Our starting design was a nanobody of 119 residues, seated against a largely helical patch of its target, a saposin B-type domain-containing protein from Diabrotica balteata.

The target sequence: MKTTLFLAVLACVGLTVYGQKNDFFCDTCVSFATAIQNFVKEEIPLDQVEKDAQALCDLLPGDLKTFCEKDLLPEVEKIYNAVSSTSPQEICQDLELC

The starting nanobody: QVQLQESGGGLVQSGGSLRLSCAASRNIRPFLMVGWYRQAPGNQRELVASISIEGIAHYVDSVKGRFTISRDIAENTVYLQMNSLNPEDTAVYYCKGLALIDKPLYSYWGKGTQVTVSS

This is the structural model for those sequences.
């Protein structure tokens, strides 16, 4: 008796996200990580990037500045080490901000 | 040495529009981020909008839907399109750019341009 093959159709449920406030945090994270990526491209050492990163937060309005200072600045080393092999978008997804 | 120059300010009636420009020398690298600030009489200078080198824009709530920041990377110029202006938008507007020139990161301010919105 031939065993009937059951095809489990794994429907990948596309996560559709609209109008969430984390879009602002995601965008802010991507802007920040992209700036760090440019530091790495210019061969700026980590200790200098850590000193300069506050200036990136200072160009963000209101609550986004606070978010940058509290949630992004502590991650500068992680982002710095990741941007040569991982896109800013993917890094921010890994940080659970996108 | 590096100087930002704002232009496009002036007097406009309430409900009107202005487009501000912030230009730098084309011989320098594009700014990593550029912000527009404003300072009304008796107030501190405050951020209004910013844009990253990738074109990601951020706005304060009071200008969302009325102001649009944009940039032209090739011309090293940033614009602020201001629509539906009201008297509360009256201020000196400044641009600030962050750039990597000879390491480390430097910030550069323009001299400001007056925007006056009459009722």

Every structure and every change in binding here was computed, and none was measured.

The binder gathered around the target's L56, L59, L60 and P61, using M33 from CDR1, Y37 and L47 from the framework, and L98 from CDR3. CDR2 ran along the helix bearing the target's D27 and T34, while CDR3 reached across to its F39, E42 and D52. The binder's R29 made a salt bridge with that E42.

Residues are numbered sequentially along each chain, without an antibody numbering scheme. Edits were always in the binder, and each trial was built on and compared with the best design so far, which I'll call the parent.

Trial 1 paired S50Y with L98M. S50, in CDR2, hydrogen-bonded to the backbone of the target's L59, and L98 lay against the target's A55, L56 and L59. As a result of these edits, predicted affinity fell sharply. The variant could not be placed with confidence. A tyrosine may be too large for a spot where serine reaches the backbone, though the methionine could share the blame.

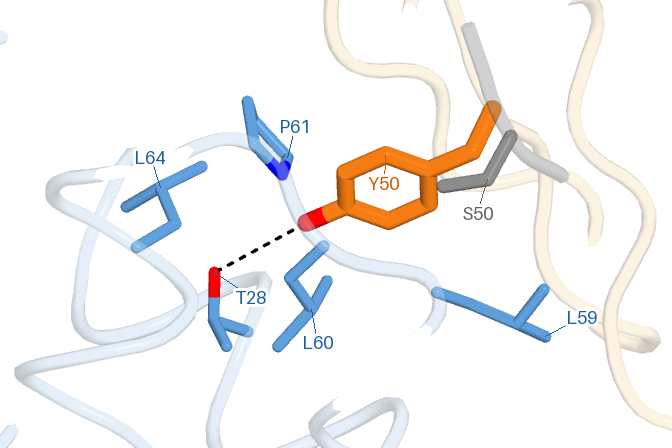
S50Y beside the target's L59, L60 and P61, with the old side chain in gray, the new one in orange and target residues in blue. Only one of the repeated predictions is pictured each time, with dashes for its possible hydrogen bonds; the text follows the consensus of the predictions, so the two can differ.

Trial 2 tried H58Y and L98F. H58, in CDR2, rested on the target's L60, P61 and L64, and L98 on its A55, L56 and L59. These aromatic substitutions weakened predicted binding. The tyrosine kept the histidine's contacts and added a hydrogen bond to the target's S31, while the phenylalanine traded L59 for F39. The binder's L105 lost its backbone hydrogen bond to the target's D52, so perhaps the larger ring nudged CDR3 out of place.

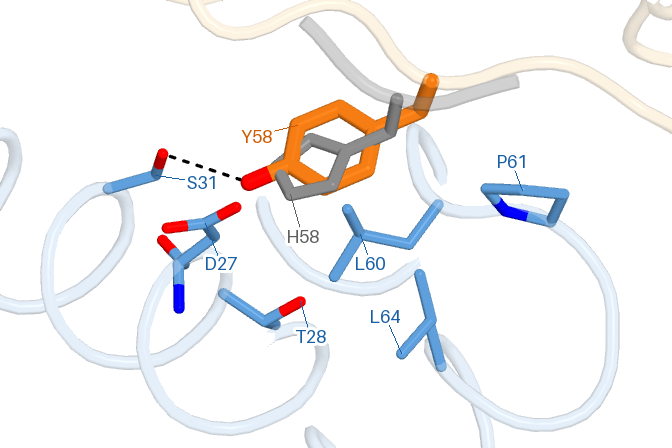
H58Y with the target's S31, L60, P61 and L64.

Trial 3 combined L32V and L105I. L32, in CDR1, touched the target's N38; L105, in CDR3, touched its F39 and D52 and made that backbone hydrogen bond. The binder with these edits was predicted to underperform the parent. The valine only grazed the target, and the isoleucine still met D52 but lost F39 and the bond. The binder's K103 also let go of the target's E42 and I44. Side chains that branch close to the backbone may lack leucine's reach here.

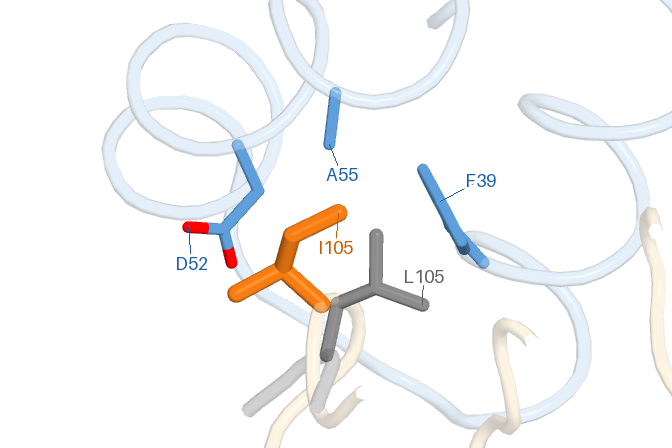
L105I with the target's F39, D52 and A55.

Trial 4 made I56P and H58K in CDR2. I56 lay on the target's D27 and V30, and H58 on its L60, P61 and L64. With these edits, much of the predicted affinity was lost, and no reliable pose emerged. Proline could have distorted the loop, or lysine could have brought an unwelcome charge to a greasy patch.

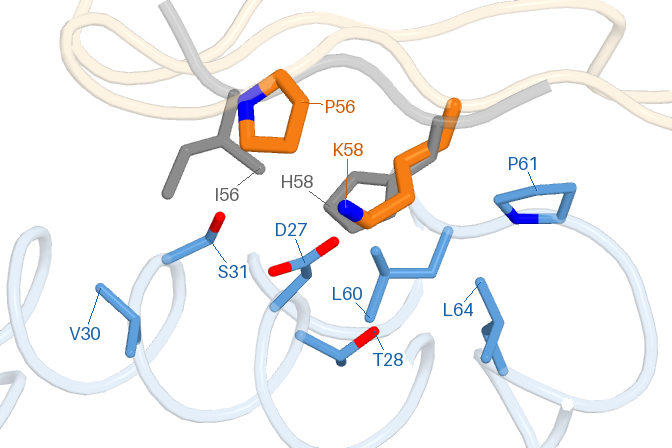
I56P and H58K near the target's D27, V30, L60, P61 and L64.

Trial 5 introduced G35F and L100I. G35, in CDR1, just brushed the target's L59, while L100, in CDR3, sat against its F39, E42 and I44. The pair greatly weakened predicted binding and left the placement uncertain. My guess is that there was no room for a ring in place of glycine, although the isoleucine was not tested alone.

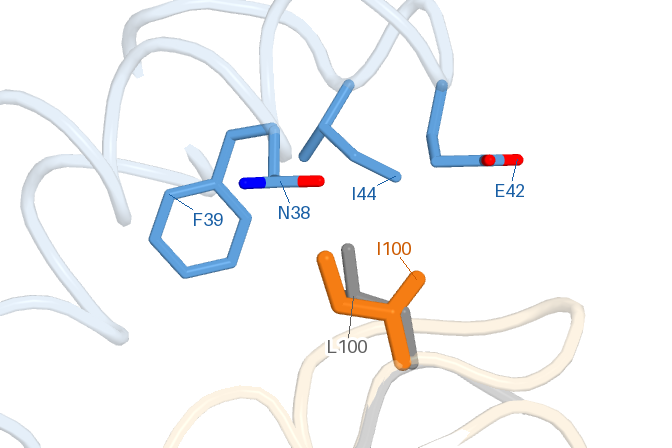
L100I, laid onto the earlier design's pose, with the target's F39, E42 and I44.

Trial 6 brought M33A and I56T. M33 covered the target's L56 and L59, and I56 met its D27 and V30. The binder carrying both fell short of the parent in predicted binding. The threonine found a hydrogen bond to the target's S31, but the alanine hardly reached L59. The new bond probably could not repay the lost hydrophobic contact.

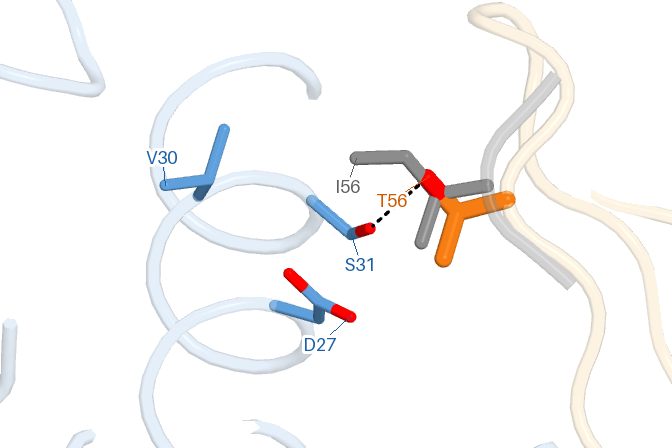
I56T with the target's D27, V30 and S31.

Trial 7 changed CDR3 with L98Y and K103F. L98 sat on the target's A55, L56 and L59; K103 touched its I44 and hydrogen-bonded to the backbone of its E42. As a result of the two edits, predicted affinity dropped steeply. There was no trustworthy pose to inspect, so crowding by tyrosine and the removal of lysine both remained possible explanations.

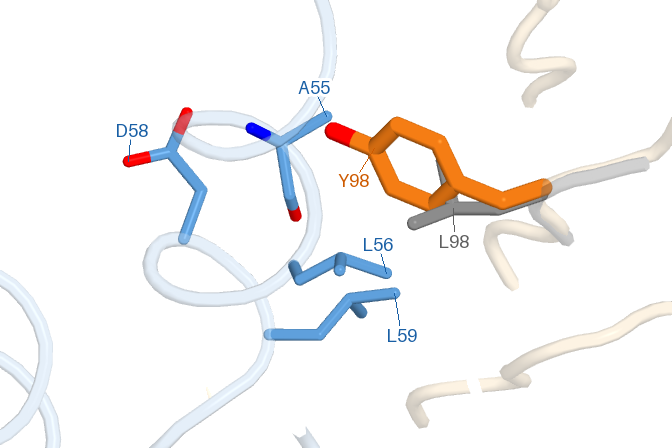
L98Y, laid onto the earlier design's pose, with the target's A55, L56 and L59.

Trial 8 made S52F and E54D in CDR2. S52 scarcely touched the target's S31, and E54 leaned on its T34. These edits greatly strengthened predicted binding, and the variant became the parent. The phenylalanine spanned the target's S31 and L60, while the aspartate lay against S31 and hydrogen-bonded to it. Nearby, the binder's M33 picked up L60 and its K96 picked up L59, though Y37 left L59 and I56 left D27. The ring plausibly filled a gap while the shorter acid secured its edge, but their contributions were not separated.

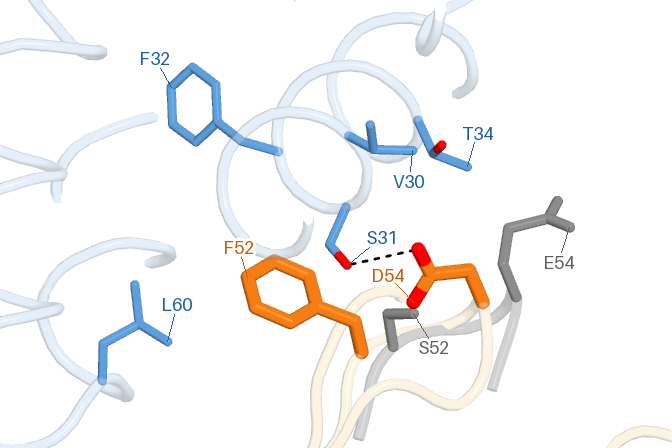
S52F and E54D with the target's S31, T34 and L60.

Trial 9 tried L98Y with L100V. The first leucine contacted the target's A55, L56 and L59, the second its F39, E42 and I44. This binder was predicted to bind less well than the parent. The valine kept its predecessor's partners, but the tyrosine lost L56, and contacts shifted elsewhere, with the binder's M33 leaving the target's L60. As in trial 2, a ring at 98 seemed to fit the hydrophobic patch less well than leucine.

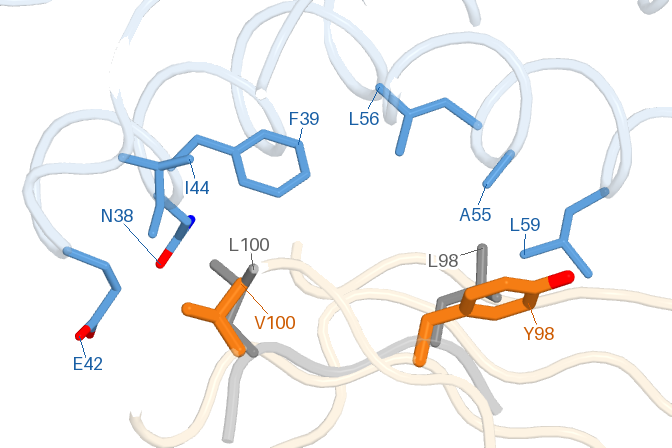
L98Y and L100V with the target's F39, E42, I44, A55, L56 and L59.

Trial 10 paired G35S with F52I. G35 was in faint contact with the target's L59, and F52 bridged its S31 and L60. With these changes came a large loss of predicted affinity, and the model could not settle on a pose. Isoleucine may not cover what the ring covered, or position 35 may have no room even for serine.

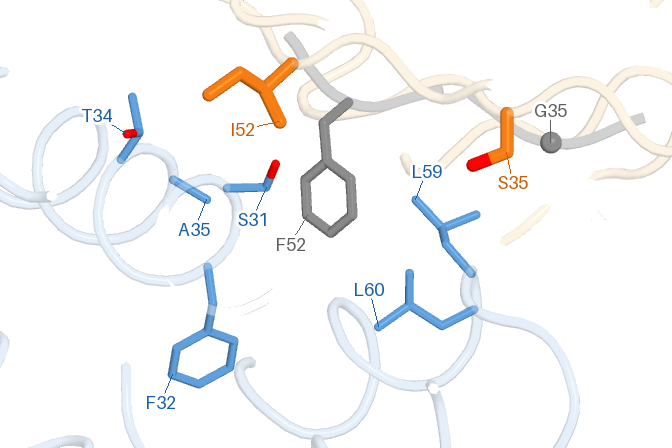
G35S and F52I near the target's S31, L59 and L60.

Trial 11 made L100P and D102E in CDR3. L100 touched the target's F39, E42 and I44, whereas D102 had no steady partner. These substitutions severely weakened predicted binding. The proline retained F39 and E42 but lost I44, and the glutamate found no lasting contact. Those changes hardly explained so large a drop; proline may have constrained the loop unfavorably.

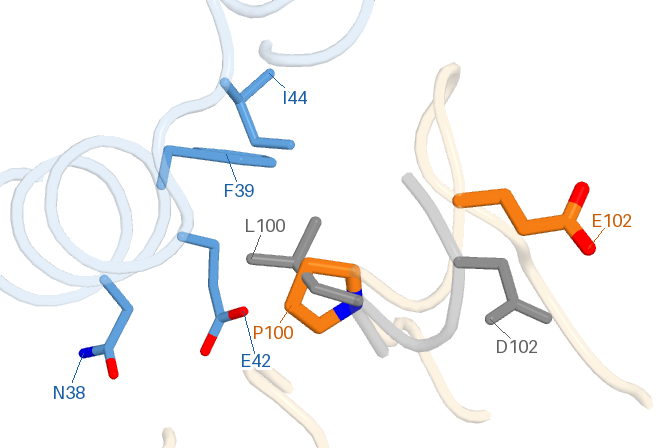
L100P and D102E near the target's F39, E42 and I44.

Trial 12 combined S50G and D54V. Both old residues made hydrogen bonds, S50 to the backbone of the target's L59 and D54 to its S31. The binder with these edits was predicted to trail the parent by a wide margin, and it had no dependable pose. Neither replacement offers a side chain that can hydrogen-bond, so CDR2 may have lost its anchoring.

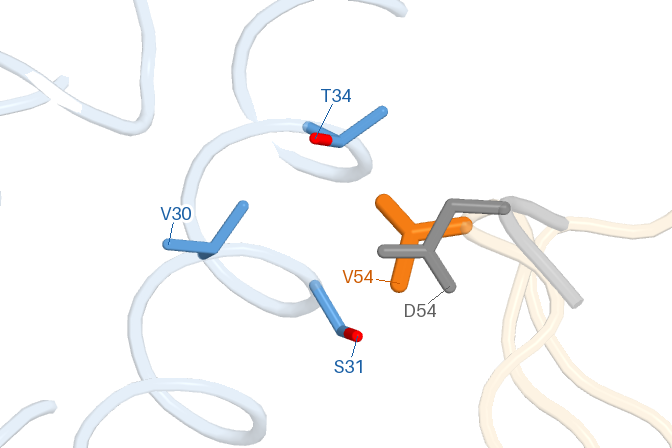
D54V, laid onto the earlier design's pose, with the target's V30, S31 and T34.

Trial 13 introduced I53S and H58N in CDR2. I53 only skimmed the target's T34 and N38, and H58 rested on its L60, P61 and L64. As a result of these edits, predicted affinity rose, and this design became the parent. The serine just grazed N38, the asparagine kept the histidine's partners, and the binder's L100 slipped off the target's I44. The contacts did not explain the gain. Perhaps smaller polar residues simply suited this part of the loop.

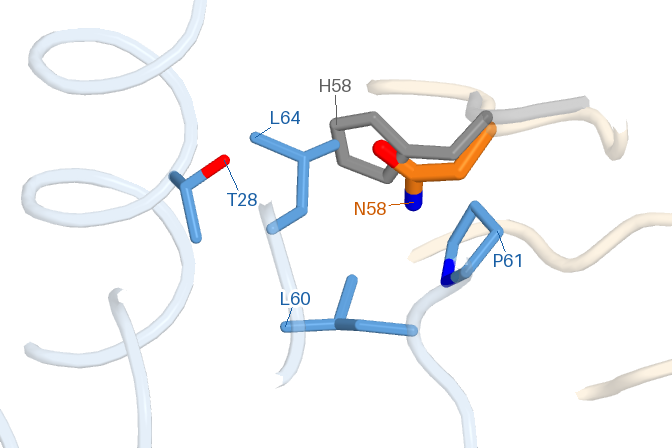
H58N with the target's L60, P61 and L64.

Trial 14 tried D54S and L105K. D54 hydrogen-bonded to the target's S31, while L105 lay on its F39 and D52, with a backbone bond to the latter. The two substitutions weakened predicted binding drastically, leaving the pose in doubt. Serine may be too short to stand in for aspartate. Lysine might seem a natural partner for the target's D52, but it would also replace a hydrophobic contact with F39.

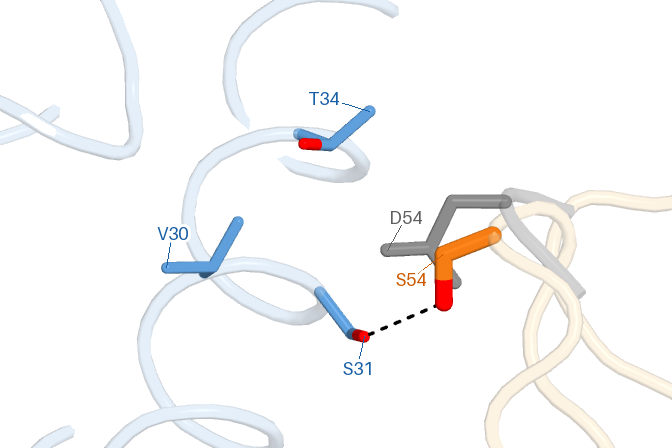
D54S with the target's V30, S31 and T34.

Trial 15 made L100P and P104R. L100 now touched the target's F39 and E42, and P104, also in CDR3, touched its Q48. The resulting binder fell far behind the parent in predicted binding. The new proline held only E42, and the arginine gave up Q48 for a glancing touch on I44. Adding one proline while removing another probably reshaped the loop, and both trials containing L100P had now ended in large predicted losses.

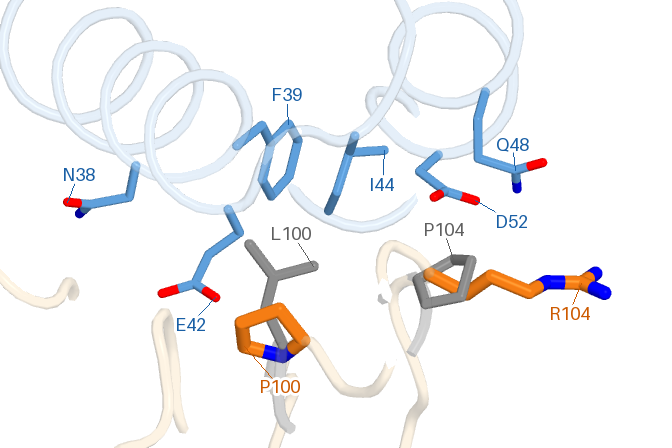
L100P and P104R with the target's F39, E42, I44 and Q48.

Trial 16 paired I56L with D102G. I56 by now only brushed the target's D27 and S31, and D102 still lacked a steady contact. With these edits, predicted affinity was neither clearly gained nor lost, and the parent stayed. The leucine settled against D27 and S31, and the glycine came just within reach of the target's I44. Both positions seemed peripheral, though opposing effects could have cancelled.

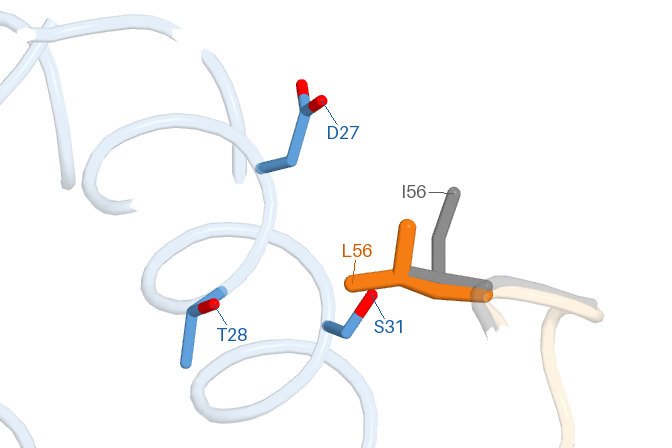
I56L with the target's D27, T28 and S31.

Trial 17 combined Y59M and L98N. The binder's Y59, in CDR2, lightly touched the target's P61, and L98 covered the target's A55, L56 and L59. This pair greatly weakened predicted binding. The methionine remained marginal, but the asparagine kept only a faint contact with L59, and the binder's M33 and N58 both lost the target's L60. A shorter polar residue at 98 most likely left the hydrophobic center poorly covered.

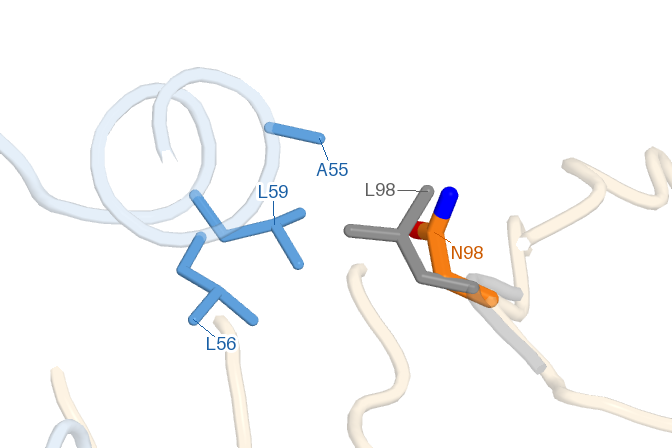
L98N with the target's A55, L56 and L59.

The best design overall was therefore the one from trial 13, carrying S52F, I53S, E54D and H58N, all in CDR2. It was predicted to bind far better than the start, with a confidently modelled interface.

Its sequence: QVQLQESGGGLVQSGGSLRLSCAASRNIRPFLMVGWYRQAPGNQRELVASIFSDGIANYVDSVKGRFTISRDIAENTVYLQMNSLNPEDTAVYYCKGLALIDKPLYSYWGKGTQVTVSS

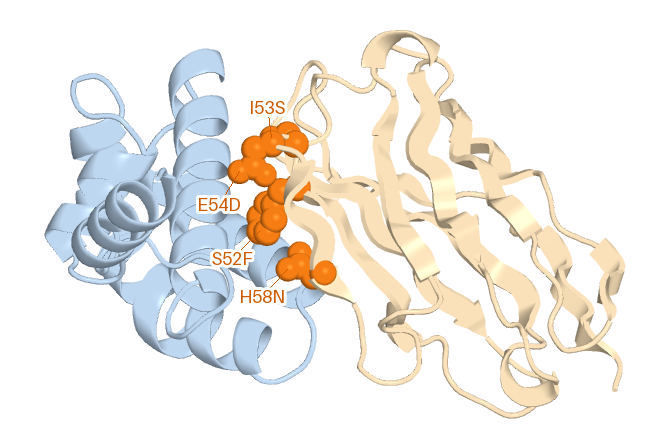
The whole final complex, with the target in pale blue, the binder in pale orange and the side chains that differ from the start as orange spheres.

So what did this target want? The predictions favored hydrophobic cover for its L56, L59, L60 and P61, supplied by the binder's M33, Y37, L47 and L98. In CDR2 they favored a small hydrogen-bonding serine at 50 against the target's L59 backbone, a phenylalanine at 52 spanning its S31 and L60, and an aspartate at 54 bonded to its S31, along with compact polar residues at 53 and 58. Around the target's F39, they favored leucines at binder positions 32, 100 and 105, with the binder's P104 beside the target's Q48.

The predictions disfavored rings or a polar side chain at 98, proline at 100, replacing glycine at 35, and shortening M33. Since edits always came in pairs, each of these preferences is an inference. An added hydrogen bond was not enough when packing suffered elsewhere, and the designs predicted to bind best refined CDR2 while keeping the hydrophobic center intact.